Mutations in a nanobody modelled against a coenzyme PQQ synthesis D family protein

The site on this target, a coenzyme PQQ synthesis D family protein from Comamonadaceae, mixes nonpolar side chains with many glutamates. A binder must cover the nonpolar surface without leaving those charges stripped of water and unpaired.

Target sequence, possibly one domain of the protein: MQVRCRCQRPLELALHVFEDGVAVFDERDGSLHALNPIAGEALGHLICNTALSDLELLRLILVEEPIESELEQVRVLLNELVSLGFAEYTTT

Starting nanobody (VHH), 115 residues: QVQLVESGGGLVQAGGSLRLSCAASGFSFEFFTTAWYRQAPGKEREWVAAISSILGTIKYADSVKGRFTISRDNAKNTVYLQMNSLKPEDTAVYYCYVKFFGEYWGQGTQVTVSA

Here is the predicted structure of the unmutated complex.
């Protein structure tokens, strides 16, 4: 069973991209969150897609074939997005 | 607004060296996957080298390993491609490329390697 991740509330999050980061405005409660650029890019892909595995997400971010250390790092990013309440894991 | 400006192309004899530069505005290279591609006459555009946004990992196409070096100067927001031991088959238009919530390409710089 492949584990995938999706954005919890894609229509309620507004991303604002700056030179060195991403701000996320959560329309549900009016909160503002700062993400580092790679976490913001990952969230952007989750908003634009229904669900992504770690490998699928990396292939959207990278221009070359991912290596295992990059897969490990993206899993850390996904866990952080889940802990912030922007993303959730799914088994479908 | 994202802009990529390449420079450093030219005519060089086989065995020579060139250094390509790509200066950016509207984003910081440090945080996003950047790459060099090339397109030779009559061929498809092909990947040459990349600096990954994940961990900053550097990767090369097999055809250029050991001869080309990609690097980045974050203070100048510039990516470089140092090309050594150039061969006539390296003749191409070289493109700077970045993934920044989409794909962005420079206009290209011609590299011509004469026998």
């Amino acid at each position: 069973m492949q584990v995938r991740c999706r954005c919890q509330r894609p229509l309620e999050l507004a991303l604002h991209v700056f030179e060195d980061g991403v701000a996320v405005f959560d329309e549900r409660d009016g909160s503002l969150h700062a993400l580092n650029p790679i976490a913001g890019e990952a969230l952007g892909h989750l908003i634009c897609n229904t669900a992504l595995s770690d490998l699928e997400l990396l292939r959207l971010i990278l221009v070359e074939e991912p290596i295992e250390s990059e897969l490990e790092q993206v899993r850390v990013l996904l866990n952080e997005l889940v802990s912030l309440g922007f993303a959730e894991y799914t088994t479908t | 607004q994202v802009q990529l400006v390449e420079s450093g192309g030219g005519l060089v004899q086989a065995g020579g060296s060139l250094r390509l530069s790509c200066a950016a505005s509207g984003f910081s290279f440090e945080f996003f996957t950047t790459a060099w591609y090339r397109q030779a006459p009559g061929k498809e555009r092909e990947w040459v080298a990349a600096i990954s946004s994940i961990l900053g990992t550097i990767k090369y196409a097999d055809s250029v390993k050991g001869r080309f070096t990609i690097s980045r100067d974050n203070a100048k927001n510039t990516v470089y491609l140092q090309m050594n031991s150039l061969k006539p088959e390296d003749t191409a238009v070289y493109y700077c490329y970045v993934k920044f919530f989409g794909e962005y390409w420079g206009q290209g710089t011609q590299v011509t390697v004469s026998a």

Numbering is sequential along each chain and follows no antibody scheme. All structures, and the effects of all mutations, come from computational prediction rather than measurement. The starting design cannot be placed reliably on the target. Each trial mutates the current lead and is compared with it.

1. The S28G and T33E mutations, both in CDR1, are predicted to help binding. A defined complex emerges, with binder E33 against target I61 and L62 and binder G28 grazing target E19. Glutamate's methylene groups can cover nonpolar surface, but neither mutation can be credited alone. This variant becomes the current lead.

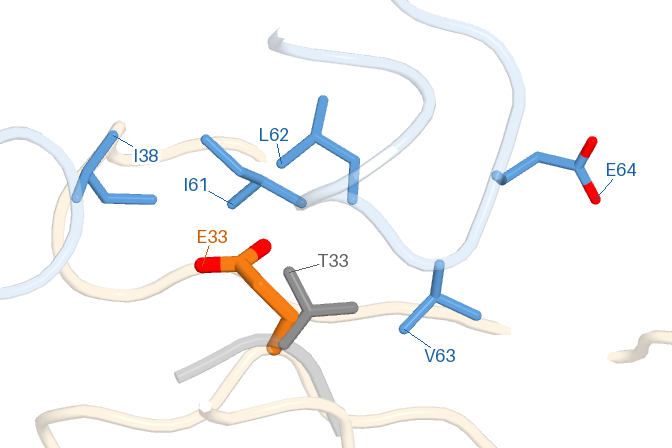
T33E near target I61, L62 and V63, with the old side chain gray, the new one orange and target residues blue. Each close-up shows one of several predicted models, with close polar atoms joined by dashes; the text counts only contacts that most of the models share.

2. Probably, L55F in CDR2 with Y97A in CDR3 leaves the binder holding the target less tightly in the model. Binder L55 lies against target I38, L62, E70 and Q73, with a backbone hydrogen bond to Q73, while binder Y97 covers target V63. The variant has no dependable placement. Crowding at 55 or the missing ring at 97 could be responsible, and both mutations are dropped.

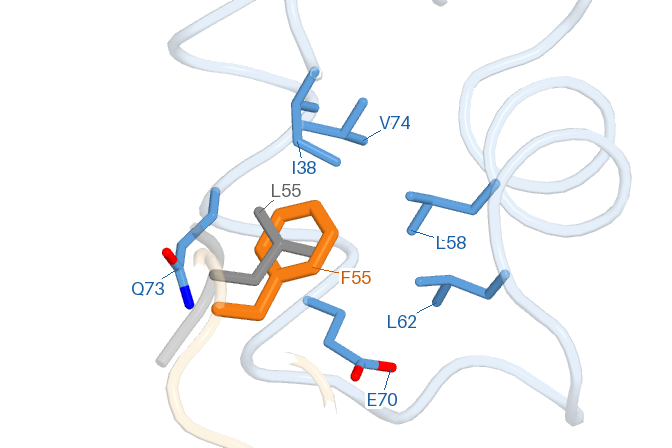
L55F with target I38, L62, E70 and Q73.

3. If F32K in CDR1 and T57R in CDR2 are engineered into this binder, the target is predicted to find it a tighter partner. Binder T57 touches and hydrogen-bonds to target E70. The longer, positive R57 forms a salt bridge with E70, hydrogen-bonds to the target's E65 backbone and rests against its I67. Binder K32 brushes target E19, whereas F32 has no consistent contact.

The binder also repositions. Its S52 bonds to target E70, its F31 trades target D20 for I38, its E33 trades target I61 for V63, and its F27 leaves target F18. Charge complementarity plausibly explains the gain, and both mutations enter the current lead.

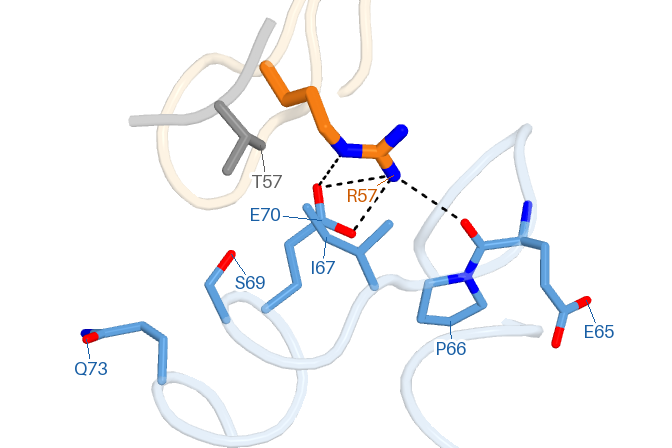
T57R with target E65, I67 and E70.

4. For the variant with E33M in CDR1 and F101S in CDR3, the predicted strength of binding shrinks sharply. In the current lead, binder F101 lies among target L15, V17, V22, G40 and E41, its backbone bonded to E41, and binder E33 meets target L62 and V63. No reliable complex survives. Serine cannot cover the ring's nonpolar patch, though M33 may also contribute. Neither is kept.

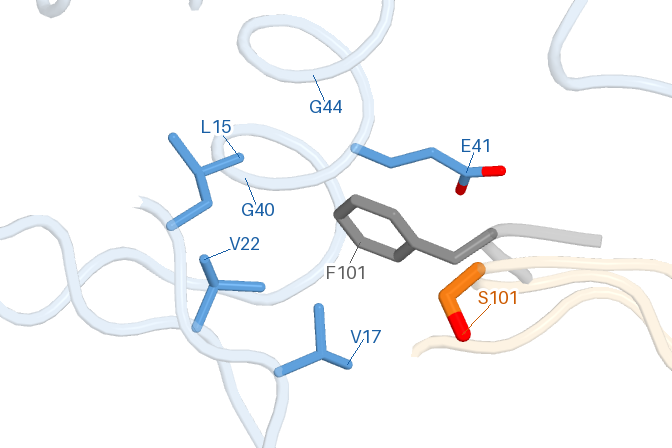
F101S laid onto the earlier design's pose, with target L15, V17, V22 and E41.

5. The I54L mutation in CDR2, paired with F101A, is predicted to hurt binding. Binder L54 keeps isoleucine's contacts with target I38, E70 and Q73, exchanging V74 for L58. Binder A101 reaches only target V17 and loses the backbone bond, while binder F100 moves from target E41 to V22. The uncovered patch at 101 seems the likelier cause, and the current lead stands.

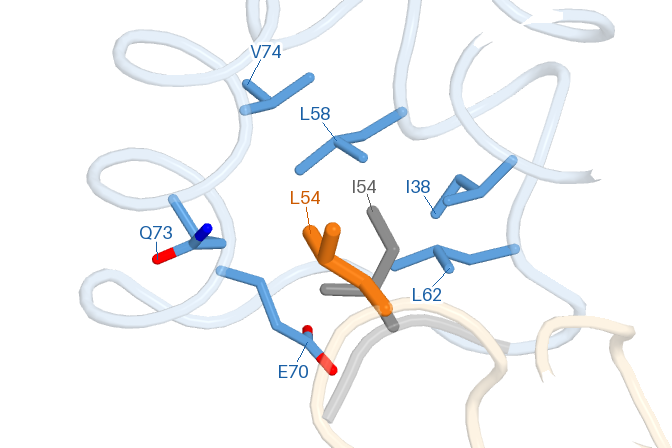
I54L with target I38, L58, E70, Q73 and V74.

6. Probably, G26K in CDR1 with I54R leaves the binder holding the target far less tightly in the model. Binder K26 loses glycine's faint contact with target E19. Binder R54 retains only target I38 and makes no salt bridge with E70, suggesting that this partly nonpolar recess suits a long, charged side chain poorly. The binder's S52 bond to target E70 also disappears, and new contacts with target V63 and R59 do not compensate. Both are discarded.

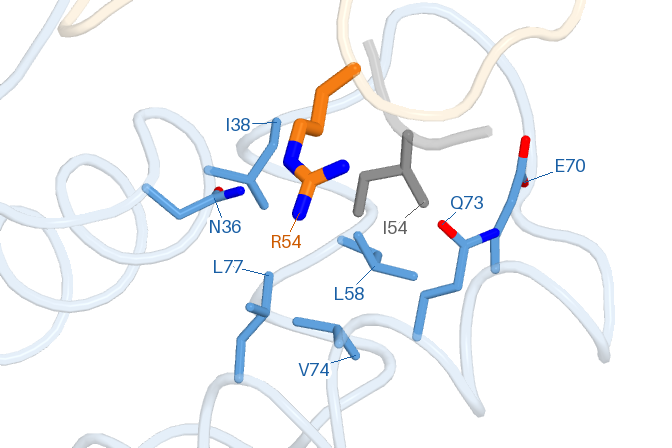
I54R with target I38, E70, Q73 and V74.

7. If K32R and the CDR2 mutation S53G are introduced, the target is expected to find the binder a looser partner. Going beyond lysine's light touch, binder R32 hydrogen-bonds to the target's E19 backbone and meets its P37, but binder F27 loses E19. Binder G53 skims only target I38, where serine also skims I61 and L62. The contacts do not clearly explain the decline, and the current lead is unchanged.

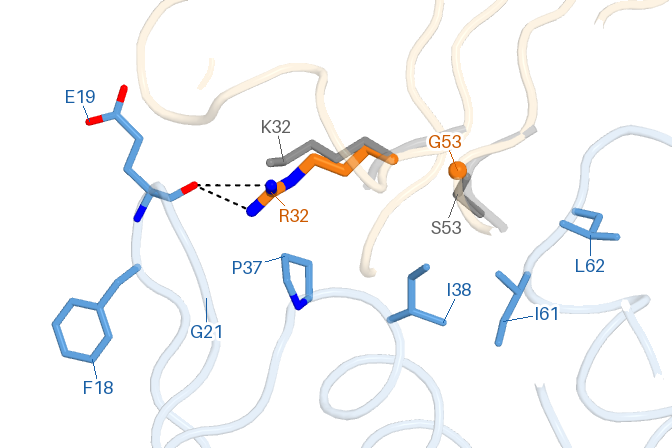
K32R and S53G with target E19, P37, I38, I61 and L62.

8. For the K32F and E33T variant, the computed strength of binding falls steeply. Both mutations restore starting residues in CDR1, and the model can no longer settle on a complex. The current lead's contacts with target E19, L62 and V63 are at stake here, and R57 is evidently not enough without this pair. The reversions are rejected.

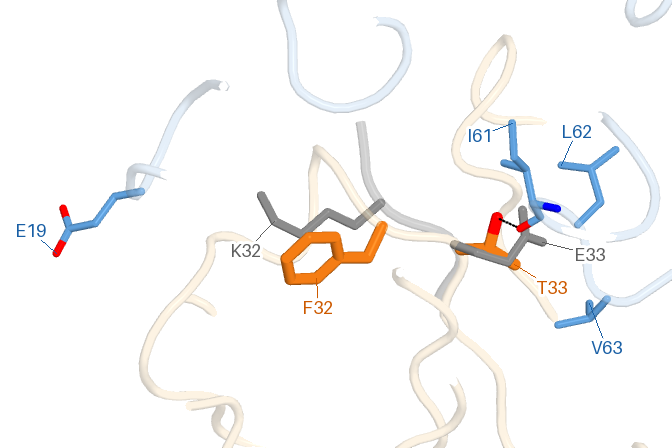
E33T and K32F with target E19, I61, L62 and V63.

9. The I54F and F101L mutations are predicted to weaken binding. Binder F54 gains target L58 and I61 but leaves E70. Binder L101 keeps the backbone bond to target E41 and touches G44, yet misses the L15, V17 and V22 that phenylalanine covers. Hydrophobicity alone therefore appears insufficient at 101, although the extra bulk at 54 may matter too. Neither is retained.

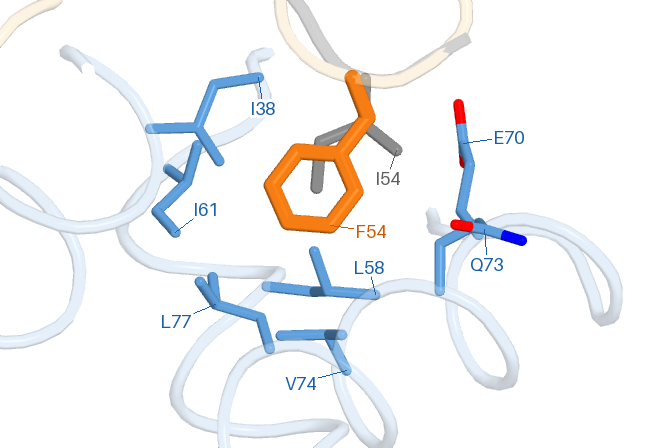
I54F with target I38, L58, I61, E70 and Q73.

10. Probably, K32R with E33T loosens the binder's modelled grip on the target. Binder R32 bonds to the backbone of target F18 and E19 and touches P37, while binder F27 again loses E19. Binder T33 keeps target L62 and V63 and adds a bond to the I61 backbone. The added hydrogen bonds bring no net benefit, so the current lead stays. Since only position 32 differs from trial 8, arginine there is predicted to serve better than phenylalanine alongside T33.

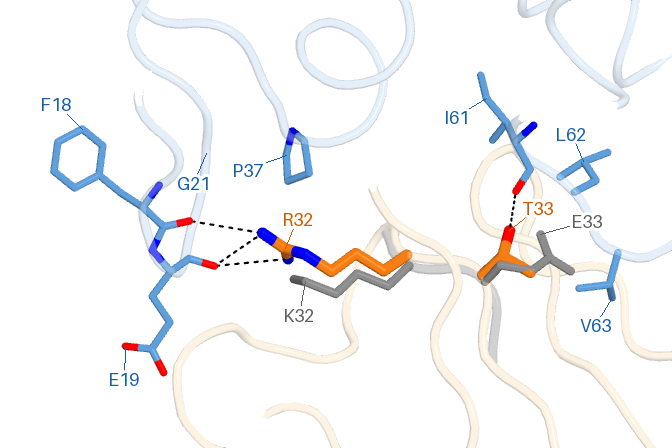
E33T and K32R with target F18, E19, P37, I61, L62 and V63.

11. If K32Y and R57T are built in, the target is predicted to find the binder a weaker partner. Binder Y32 bonds to the backbone of target F18 and E19 and reaches P37, and binder F27 once more leaves E19. Binder T57 still hydrogen-bonds to target E70 but gives up the salt bridge and the reach to E65 and I67. That loss plausibly contributes, as may binder F31 leaving target I38. Both are set aside.

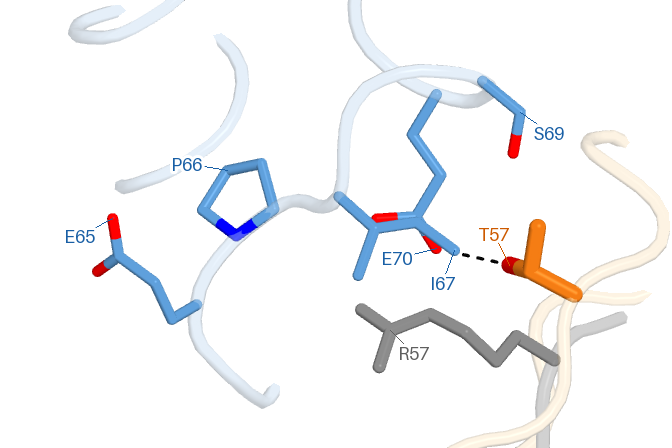
R57T with target E65, I67 and E70.

12. For the I54V and I58K variant, both mutations lying in CDR2, the predicted strength of binding grows. The smaller binder V54 keeps target E70 and Q73 while releasing I38 and V74. Binder position 58 has no persistent target contact as either residue. The contacts do not explain the gain, though valine may seat more easily and lysine may favor the acidic surface from a distance. This becomes the current lead.

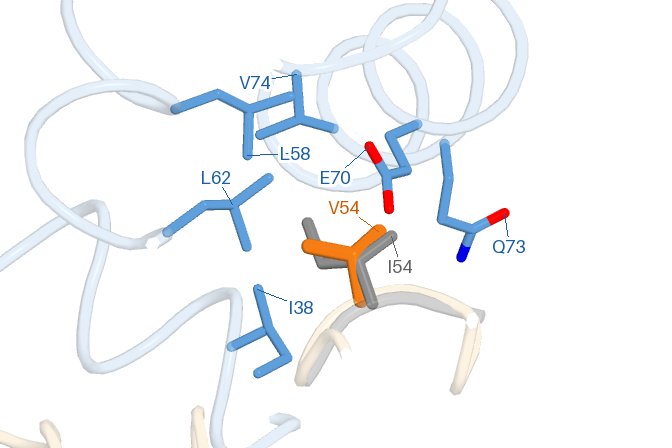
I54V with target I38, E70, Q73 and V74.

13. The F31I and E33R mutations in CDR1 are predicted to hurt binding severely. In the current lead, binder F31 covers target P37 and I38, and binder E33 now hydrogen-bonds to the target's V63 backbone besides touching L62 and V63. The variant's placement is unreliable. Arginine cannot accept a hydrogen bond as glutamate can, and isoleucine lacks the flat ring, so either could be at fault. Both are dropped.

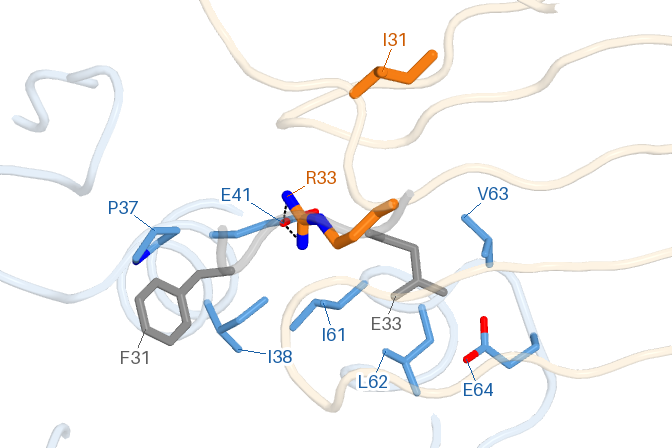
E33R and F31I with target P37, I38, L62 and V63.

14. Probably, E33T with F100N in CDR3 leaves the modelled binding much weaker. Binder F100 ordinarily rests on target P37 and E41, and binder E33 on target L62 and V63, but no credible complex is found. Threonine at 33 is compatible with a complex in trial 10, which casts suspicion on the small, polar N100, although the backgrounds differ. The current lead is retained.

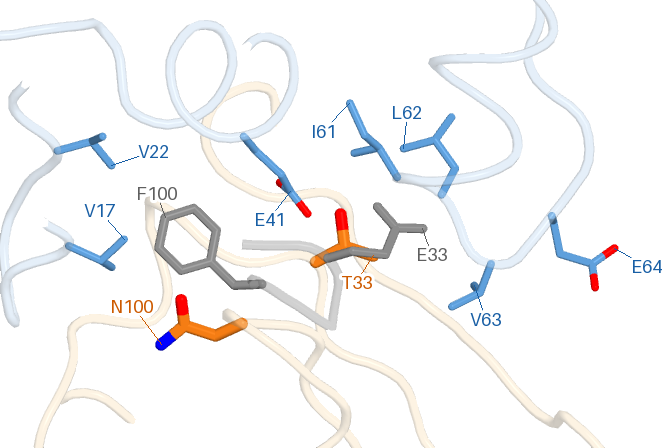
E33T and F100N laid onto the earlier design's pose, with target E41, L62 and V63.

15. If E33P and R57T are introduced, the target is expected to find the binder a far looser partner. Binder P33 touches target I61 and L62 but loses V63 and its hydrogen bond, while binder T57 only grazes target I67 and E70. Binder K59 gains a salt bridge with target E64, but binder F100 loses target E41 and binder F101 loses target L15. Removing two polar anchors may unsettle CDR3 as well. Neither mutation is kept.

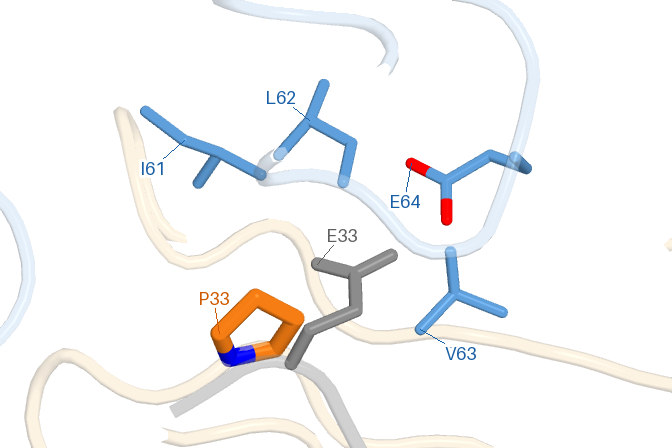
E33P with target I61, L62, V63 and E64.

16. For the E33K and F101Y variant, the predicted strength of binding drops greatly, and no trustworthy arrangement remains. Lysine reverses the binder's charge beside target L62 and V63, while tyrosine brings a hydroxyl toward the nonpolar target L15, V17 and V22. Their effects cannot be separated, and the current lead holds.

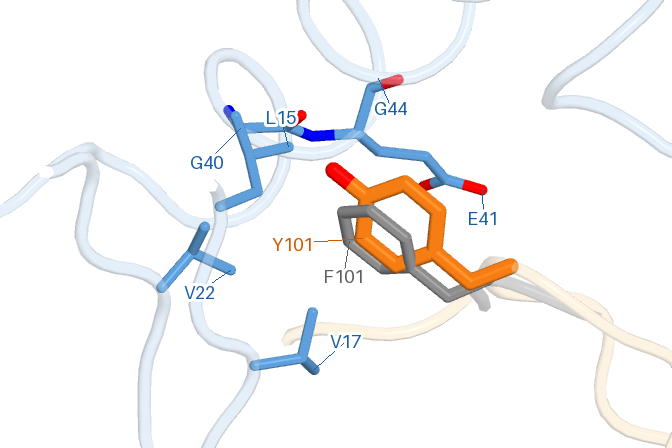
F101Y laid onto the earlier design's pose, with target L15, V17 and V22.

17. The A35M mutation in CDR1, with Y97E, is predicted to damage binding heavily. Binder Y97 lies against target V63, which binder A35 just reaches, and the variant cannot be positioned with any certainty. Methionine may crowd the valine, while glutamate replaces its aromatic cover with a charge. Both are rejected.

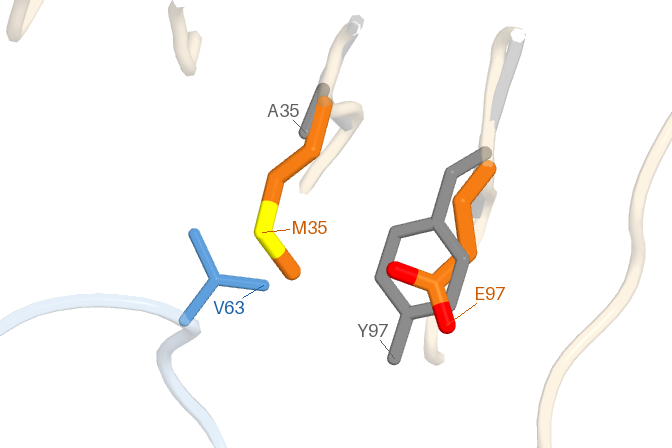
Y97E and A35M laid onto the earlier design's pose, with target V63.

18. Probably, E33D with F101Y leaves the binder attached far less tightly in the model, again without a dependable complex. Aspartate preserves the charge but may be too short to reach the target's V63 backbone. Because this trial shares binder Y101 with trial 16, a hydroxyl near target L15, V17 and V22 could account for both results. The current lead is kept.

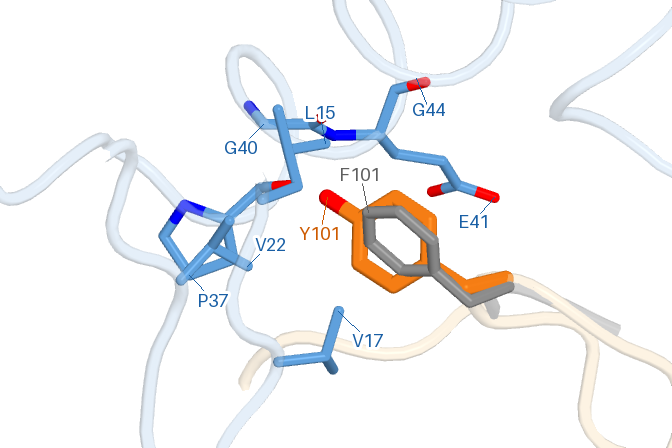
F101Y laid onto the earlier design's pose, with target L15, V17, V22 and E41.

19. If F27Y in CDR1 and R57S are engineered in, the target is predicted to find the binder a looser partner. Binder Y27 meets target E19 just as phenylalanine does. Binder S57 hydrogen-bonds to target E70 but loses the salt bridge and the contacts with E65 and I67. Binder K59 takes over bonds to target E65 and E70 without restoring predicted binding. Arginine's loss is the likelier cause, and neither mutation is adopted.

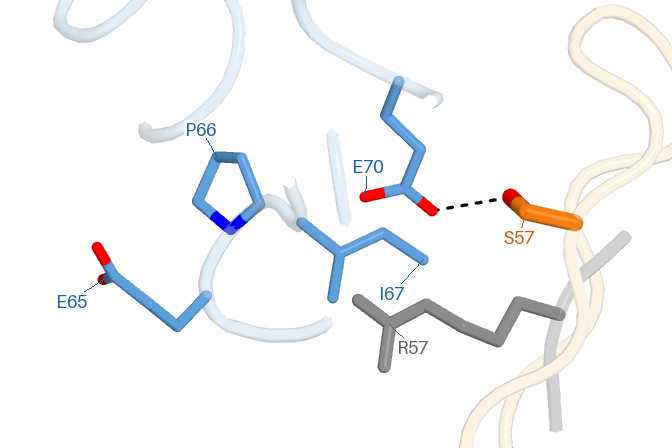
R57S with target E65, I67 and E70.

The best design comes from trial 12 and carries S28G, F32K, T33E, I54V, T57R and I58K. It is predicted to bind far better than the start, although confidence in its interface is only moderate.

Final sequence: QVQLVESGGGLVQAGGSLRLSCAASGFGFEFKETAWYRQAPGKEREWVAAISSVLGRKKYADSVKGRFTISRDNAKNTVYLQMNSLKPEDTAVYYCYVKFFGEYWGQGTQVTVSA

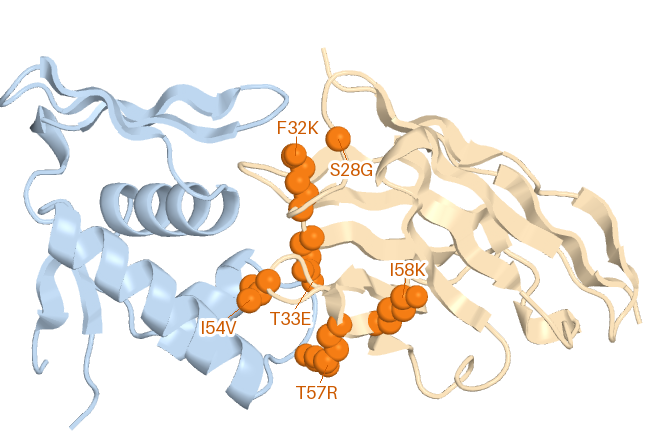
The whole final complex, with the target pale blue, the binder pale orange and side chains that differ from the start as orange spheres.

Because mutations come in pairs, the preferences at single positions are inferences. The predictions favor aromatic cover for the target's nonpolar surface: binder F101 on target L15, V17 and V22, binder F100 and F31 around target P37, and binder Y97 on target V63. They favor glutamate at binder position 33, lying along target L62 and V63 and bonding to the backbone. For the acidic stretch from target E64 to E70, they favor a long, positive R57, supported by binder S52, K59 and framework W47. Compact aliphatic side chains, binder V54 and L55, suit the surface at target E70 and Q73.

The predictions disfavor variants that shorten R57, replace E33, put a large or charged residue at 54, remove the rings at 31, 97 or 100, or make 101 smaller or more polar. They also favor lysine at binder position 32 over arginine or tyrosine, whose extra hydrogen bonds accompany the loss of binder F27's contact with target E19.